Reshaping a nanobody against an acyl-CoA thioester hydrolase

A proline at the end of a surface loop, just ahead of a strand, marked the site on this acyl-CoA thioester hydrolase from Pseudomonadota. The binder was a nanobody of 112 residues. All structures and binding effects were computed from models, and none was measured.

Target sequence: MPKPQAWQLNPPSYPFSHRTETRFADMDVLGHINNVSMAGLFEHGRGMFNHAIEVQRRAPGQRWLIASVNLDYIAEAHFPEHVDIASGIARIGNSSWDIASAAFQGGECKATCITTIVLTNADGSAPIPDDLREEFERLRVKAA

Starting nanobody: EVQLVESGGGLVQAGGSLRLSCVASGITFSKSVMAWYRQPPGNERDWVATIPVSGTLYADSVKGRFTVSRDNAKNTLYLQMNSLEPEDTATYYCWDYQSDIWGQGTLVTVSS

Predicted starting complex, target first:
Amino acid sequence: MPKPQAWQLNPPSYPFSHRTETRFADMDVLGHINNVSMAGLFEHGRGMFNHAIEVQRRAPGQRWLIASVNLDYIAEAHFPEHVDIASGIARIGNSSWDIASAAFQGGECKATCITTIVLTNADGSAPIPDDLREEFERLRVKAA
Amino acid sequence: EVQLVESGGGLVQAGGSLRLSCVASGITFSKSVMAWYRQPPGNERDWVATIPVSGTLYADSVKGRFTVSRDNAKNTLYLQMNSLEPEDTATYYCWDYQSDIWGQGTLVTVSS
């Protein structure tokens, strides 16, 4: 898998952020947030990002399906400090898009995540509607 | 056209507080992603804080001392700076994520 790009580690690259608390149960035996728990933090933050976008766009018979999730662990995160999950749109295809996310603790990037989502209906993959595409454009990451 | 106007800078003694304002026009402010940056004398512009669609992010150097807020009725972004240190001396800029437009800046000088 490719290494994270410099923009992925930079908080101003992201137009959306959700703060989540860390829990005692998230720790591994070394006192660090374990890799499964980090994936769960990304899932929650991605869920909040998707909720903010799709509340007005859910149509009967349409589903947003995860096609892939790619995580890169960069540095150890710690309990009890909160983690901020920053998210934005990194790629827009015809029927799919990528969400780039990064986990920040104390302003330092601890992990990055790229998630590919496909829009589907009863007939298979479906083109992204123009109004949803416009929202994705507004929420693009700054990858320069 | 997007315009950002910062104000509220000045001279303050170490340990003091200052509140900066950035009045925005030409954007849909309630949905805007905005940030504060600062440029210390002779140095590059440093990120201070971002107020994204949801949440707020702070640089480690200002965490716990600075607070960003917005007033959508006044189209104004605020930076509340407490426990100021001489290292906080800089020209402070607001920035609009969507338009990539900067304000002209407001100078903050923290004396010891």
């Amino acid at each position: 898998m490719p290494k994270p790009q410099a923009w992925q580690l930079n908080p101003p690259s992201y137009p959306f952020s959700h703060r989540t608390e860390t829990r005692f149960a998230d720790m591994d035996v070394l006192g660090h947030i374990n890799n499964v728990s980090m994936a769960g933090l990304f899932e929650h933050g991605r869920g909040m990002f998707n909720h903010a976008i799709e509340v007005q766009r859910r149509a009967p018979g349409q589903r947003w399906l995860i096609a892939s999730v790619n995580l890169d662990y960069i540095a150890e995160a710690h309990f009890p400090e909160h983690v901020d999950i920053a998210s934005g749109i990194a790629r827009i295809g015809n029927s799919s898009w990528d969400i780039a996310s990064a986990a920040f603790q104390g302003g330092e990037c601890k992990a990055t995540c790229i998630t590919t989502i496909v829009l589907t209906n009863a007939d298979g993959s479906a083109p992204i509607p123009d109004d949803l595409r416009e929202e994705f454009e507004r929420l693009r990451v700054k990858a320069a | 056209e997007v315009q950002l106007v910062e104000s509220g800078g000045g001279l303050v003694q170490a340990g003091g507080s200052l509140r900066l304002s950035c009045v925005a026009s030409g954007i849909t402010f309630s949905k805007s992603v905005m940030a504060w940056y600062r440029q210390p004398p002779g140095n590059e512009r440093d990120w201070v804080a971002t107020i994204p669609v949801s949440g707020t992010l702070y640089a480690d150097s200002v965490k716990g001392r600075f607070t960003v807020s917005r007033d959508n009725a006044k189209n104004t972004l605020y930076l509340q700076m407490n426990s100021l240190e001489p290292e906080d001396t800089a020209t402070y800029y607001c920035w609009d994520y969507q338009s990539d437009i900067w304000g002209q800046g407001t100078l903050v000088t923290v004396s010891s």

Residues were numbered sequentially along each chain, without an antibody scheme. The target's proline, Pro15, lay against all three of the nanobody's binding loops, CDR1, CDR2 and CDR3. Every substitution was made in the nanobody, and each mutant was built on and compared with the baseline, the best design so far.

1. Tyr97Ala truncated a CDR3 tyrosine that lay against target Ser13, Tyr14, Pro15 and Lys142 and hydrogen-bonded to the backbone of Ser13, Arg140 and Lys142. Introduced into the baseline, it produced a predicted loss in binding. No reliable pose emerged, but a methyl group probably could not fill the ring's space.

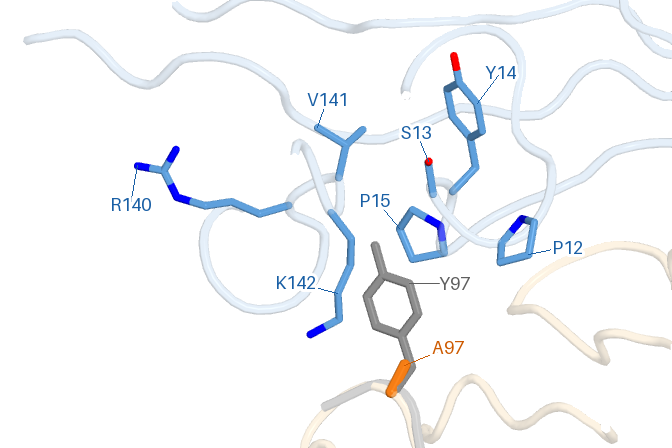
Tyr97Ala is overlaid on the baseline pose, with the old side chain gray, the new one orange and target residues, including Pro15 and Lys142, blue. Here and below, any dashes link polar atoms that lie close in one sampled model; the text follows the consensus of the predictions, so the two can differ.

2. Tyr97Ile put a branched hydrocarbon where the same ring met target Pro15 and Lys142. The baseline was predicted to remain the better binder. The mutant's placement was uncertain, though the result suggested that hydrophobicity alone was insufficient here.

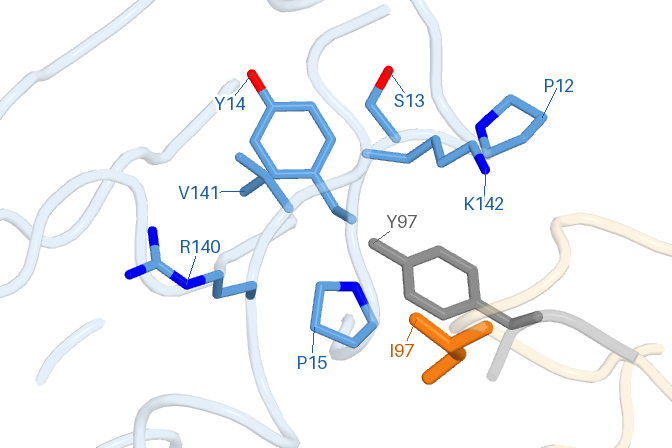
Tyr97Ile is shown with target Ser13, Tyr14, Pro15 and Lys142.

3. Tyr97Arg exchanged the tyrosine, with its bonds to the target backbone, for a flexible, positively charged hydrogen-bond donor. Predicted binding was diminished. The complex could not be modelled with confidence; a positive charge may have been unwelcome near target Arg140 and Lys142.

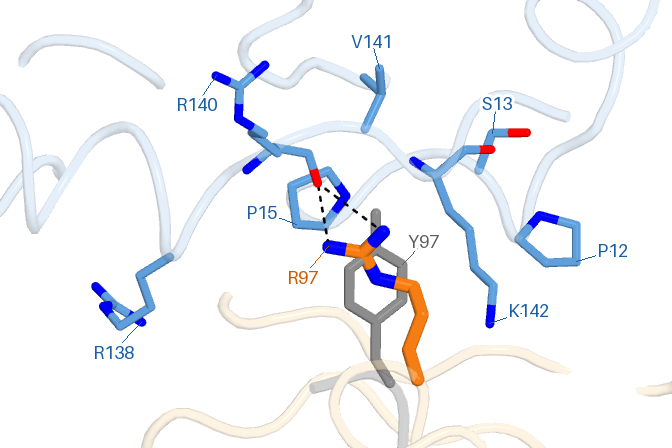
Tyr97Arg is shown with target Arg138, Arg140 and Lys142.

4. Val33Leu enlarged a CDR1 residue resting on target Pro15, while Tyr97Phe removed the hydroxyl that bonded to the target backbone. The modelled interface was plausibly less stable. With no dependable pose and both substitutions made together, neither could be blamed alone.

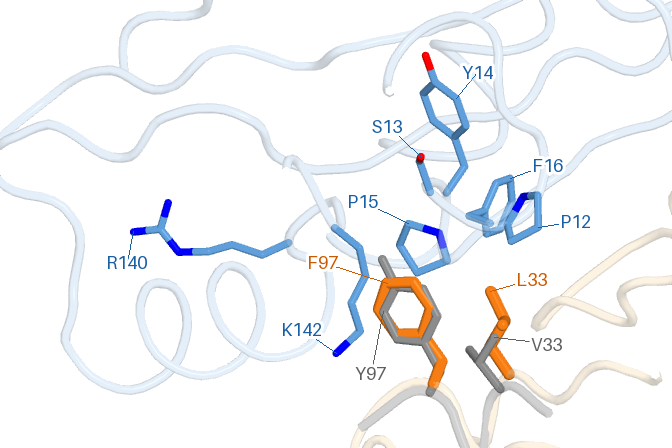
Val33Leu and Tyr97Phe appear beside target Tyr14, Pro15, Phe16 and Lys142.

5. Lys31Trp replaced a CDR1 lysine that only grazed target Arg138. In the baseline, this substitution produced a computed loss in binding. Tryptophan can stack against arginine, but no trustworthy pose supported such a contact, and the loss went unexplained.

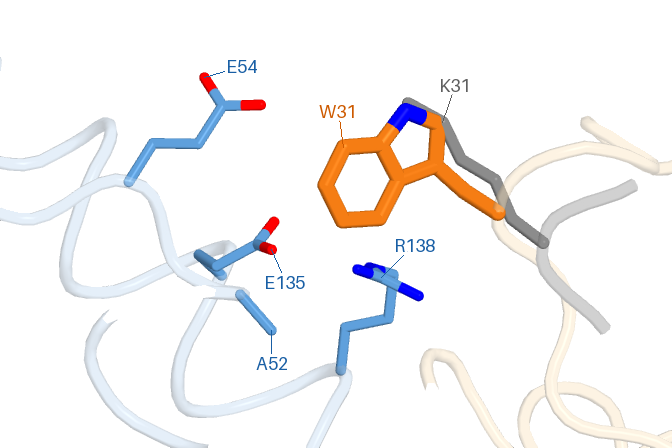
Lys31Trp is shown with target Ala52, Glu54, Glu135 and Arg138.

6. Tyr97Glu placed an acid where the tyrosine had packed against target Pro15 and Lys142. The baseline was expected to bind better. The mutant had no settled pose; presumably any attraction to the target's nearby basic residues could not repay the loss of the ring.

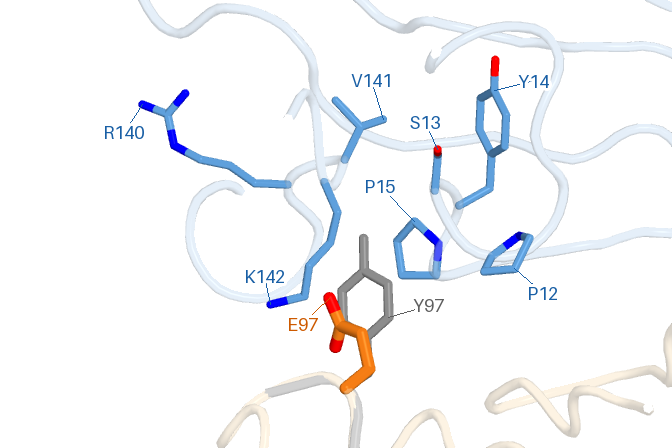
Tyr97Glu is overlaid on the baseline pose near target Pro15, Arg140 and Lys142.

7. Ser54Leu altered a CDR2 serine that touched target Phe16 and shared a backbone hydrogen bond with target Ser17. Computed binding was diminished. The new contacts were uncertain, but leucine may have been too bulky so close to the target strand.

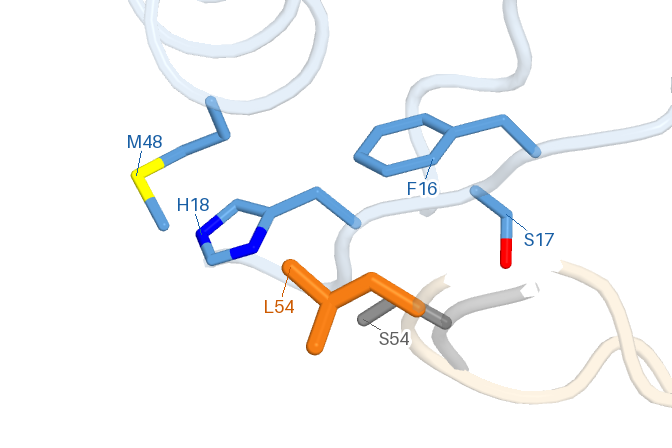
Ser54Leu is shown with target Phe16, Ser17, His18 and Met48.

8. Val33Trp and Leu57His changed the valine on target Pro15 and a CDR2 leucine lying against target Pro11, Ser17 and Asp84. The interface was predicted to be less stable. Crowding by tryptophan or poorer packing by histidine could have contributed, but no firm pose distinguished them.

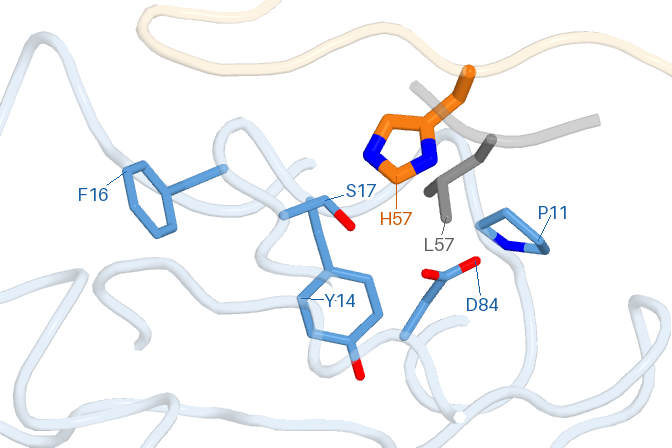
Leu57His appears among target Pro11, Ser17 and Asp84.

9. Gly55Ile added a side chain to a CDR2 glycine that brushed target Ser17. Introduced into the baseline, it lowered predicted binding. The geometry remained unresolved, although glycine allows tight turns that a branched residue might have strained.

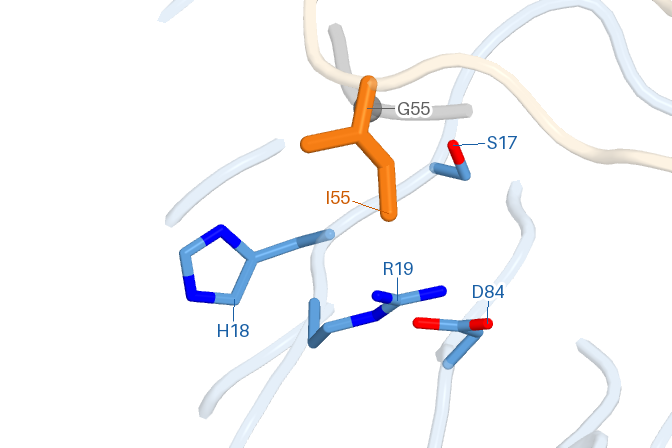
Gly55Ile is shown with target Ser17, His18, Arg19 and Asp84.

10. Ser54Glu and Trp95Asp put acids in place of the serine beside target Phe16 and Ser17 and a CDR3 tryptophan against target Lys142. The baseline stayed the better predicted binder. No convincing pose was found. Lost aromatic packing was one possible cause, inseparable from the added charges.

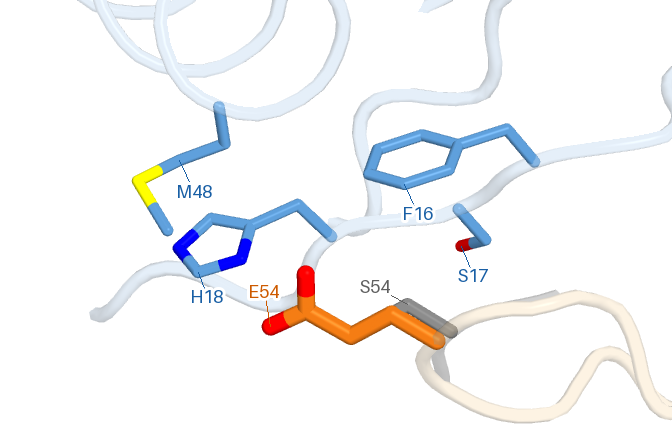
Ser54Glu appears beside target Phe16, Ser17 and His18.

11. Val53Pro replaced a CDR2 valine that touched target Phe16 and made a backbone hydrogen bond with target Pro15. Modelled binding was diminished. The pose was unreliable, but proline lacks a backbone amide hydrogen and so may have broken that bond.

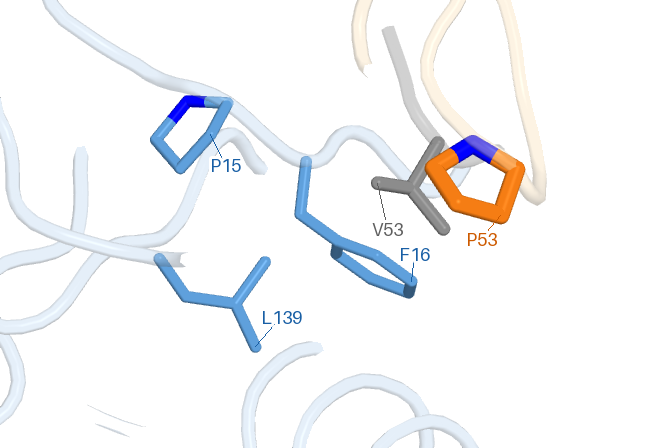
Val53Pro is shown with target Pro15, Phe16 and Leu139.

12. Leu57Ile moved the branch point of the side chain touching target Pro11, Ser17 and Asp84. The modelled interface was plausibly more stable, and this mutant became the baseline. Ile57 kept the contacts with Pro11 and Asp84 but left Ser17, and binder Ser54 lost its backbone bond to that serine. Isoleucine's shape may have fitted better, though the contacts did not explain the gain.

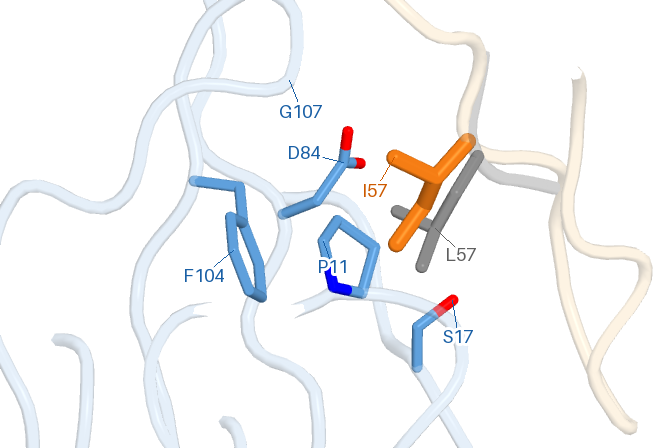
Leu57Ile appears among target Pro11, Ser17, Asp84 and Phe104.

13. Asp100Glu lengthened a CDR3 acid that scarcely reached target Lys142. Introduced into the new baseline, it produced a predicted loss in binding. Glu100 nevertheless lay against Lys142 and formed a salt bridge with it, so the contacts did not account for the result. An exposed ion pair can cost more in lost hydration and mobility than it returns.

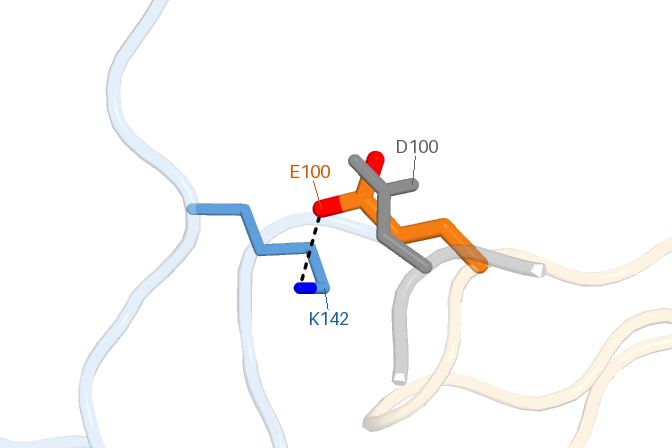
Asp100Glu is shown with target Lys142.

14. Val33Asp and Val53Tyr replaced the valines resting on target Pro15 and Phe16, respectively. The baseline was predicted to be by far the better binder. The mutant could not be placed reliably. Burying a charge against proline and crowding the strand with a larger ring were both possible penalties.

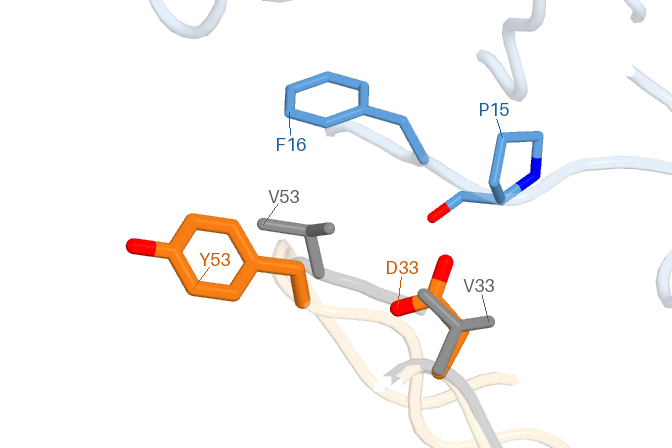
Val33Asp and Val53Tyr are overlaid on the baseline pose beside target Pro15 and Phe16.

15. Pro52Ile changed a CDR2 proline lying on target Phe16 and Ser17, and Tyr97Leu removed the ring between target Pro15 and Lys142. Predicted binding was greatly diminished. No clear pose emerged. The result echoed earlier non-aromatic replacements of Tyr97, although Ile52 may have shared the responsibility.

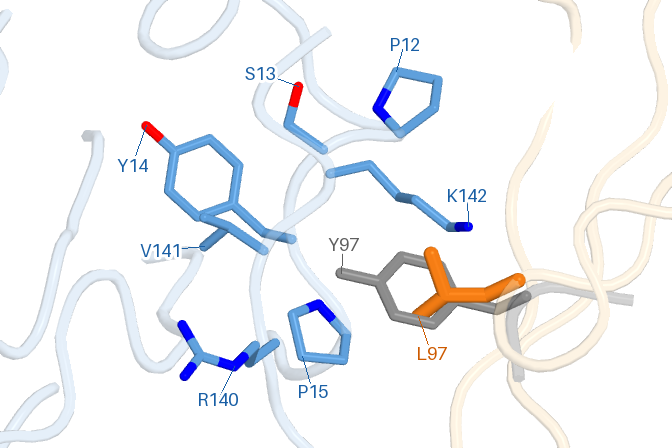
Tyr97Leu is shown with target Ser13, Tyr14, Pro15 and Lys142.

16. Pro52Asp and Ile57Thr brought polar groups to positions touching target Phe16 and Ser17, and target Pro11 and Asp84, respectively. The computed interface was far less stable. Without a credible pose, lost nonpolar packing at either position was only a tentative explanation.

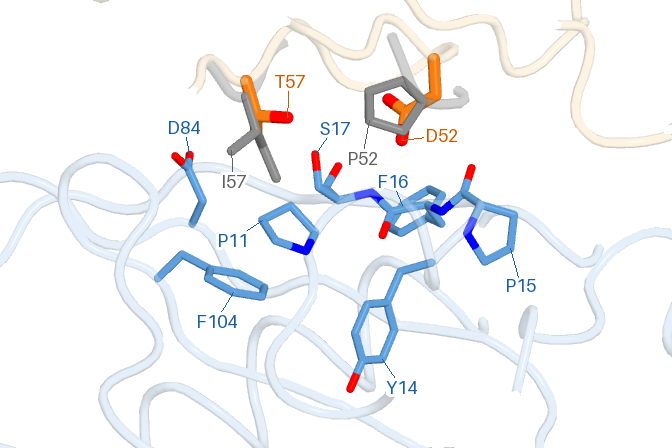
Pro52Asp and Ile57Thr are overlaid on the baseline pose near target Pro11, Phe16, Ser17 and Asp84.

17. Pro52His replaced the proline on target Phe16 and Ser17, while Tyr97Phe removed the hydroxyl bonded to the target backbone. Together they produced a large predicted gain in binding and joined Ile57 in the baseline. His52 lay across target Pro15, Phe16 and Ser17, hydrogen-bonding to Ser17 and the backbone of Tyr14. Phe97 gave up the hydroxyl's bonds but retained the ring's packing and its own backbone bond to target Lys142, while binder Gln98 stopped packing against target Arg138. The broader contact at position 52 plausibly helped, but neither substitution was tested alone.

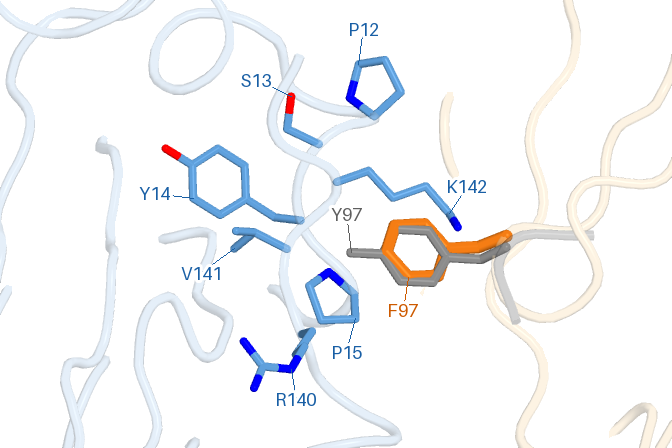
Tyr97Phe appears among target Ser13, Tyr14, Pro15 and Lys142.

18. Val33Thr gave a hydroxyl to the residue on target Pro15, and His52Phe replaced the histidine bonded to target Tyr14 and Ser17. The mutant was predicted to outperform the baseline by a wide margin, and both substitutions were kept. Thr33 hydrogen-bonded to the backbone of Pro15. Phe52 lost histidine's bonds but still covered target Pro15, Phe16 and Ser17, and binder Ile57 gained contact with target Phe104. A nonpolar ring and a valine-sized hydrogen-bond donor probably suited this patch, though their contributions could not be separated.

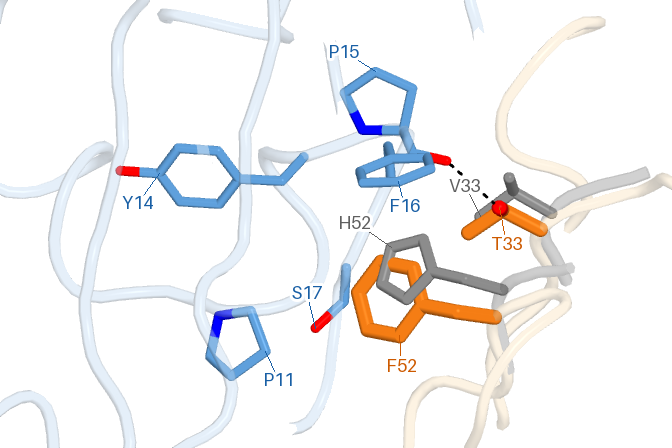
Val33Thr and His52Phe are shown with target Tyr14, Pro15, Phe16 and Ser17.

That last mutant was the best design overall. It carried Val33Thr, Pro52Phe, Leu57Ile and Tyr97Phe, had a confidently modelled interface, and was predicted to bind far better than the starting nanobody.

Final nanobody: EVQLVESGGGLVQAGGSLRLSCVASGITFSKSTMAWYRQPPGNERDWVATIFVSGTIYADSVKGRFTVSRDNAKNTLYLQMNSLEPEDTATYYCWDFQSDIWGQGTLVTVSS

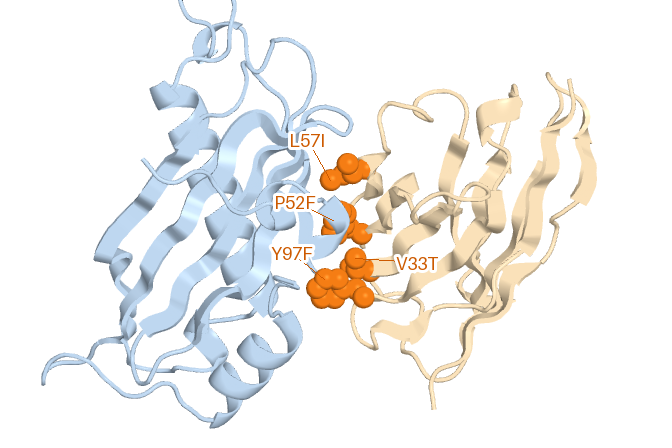
The whole final complex is shown with the target pale blue, the binder pale orange and the side chains that differ from the start as orange spheres.

For this target, the predictions favored aromatic rings around its Pro15: one at binder position 52, reaching along target Phe16 and Ser17, and one at position 97, between the proline's loop and target Lys142. The best designs did without the hydroxyl at 97, but every mutant lacking that ring fared worse. Compact, branched residues were favored nearby, with threonine at 33 bonding to the Pro15 backbone and isoleucine at 57 meeting target Pro11, Asp84 and Phe104.

Around this core, binder Tyr37, Trp47 and Trp95 covered target Pro12, while binder Ser54, Tyr58 and Gln98 bonded to the target backbone at Ser17, Gly107 and Arg138, respectively. The predictions disfavored tryptophan at 31, proline at 53, bulky hydrocarbons at 54 or 55, and a longer acid at 100, despite its salt bridge. Larger residues at 33 and acids at 33, 52, 54 or 95 also looked best avoided, although that evidence came only from paired substitutions.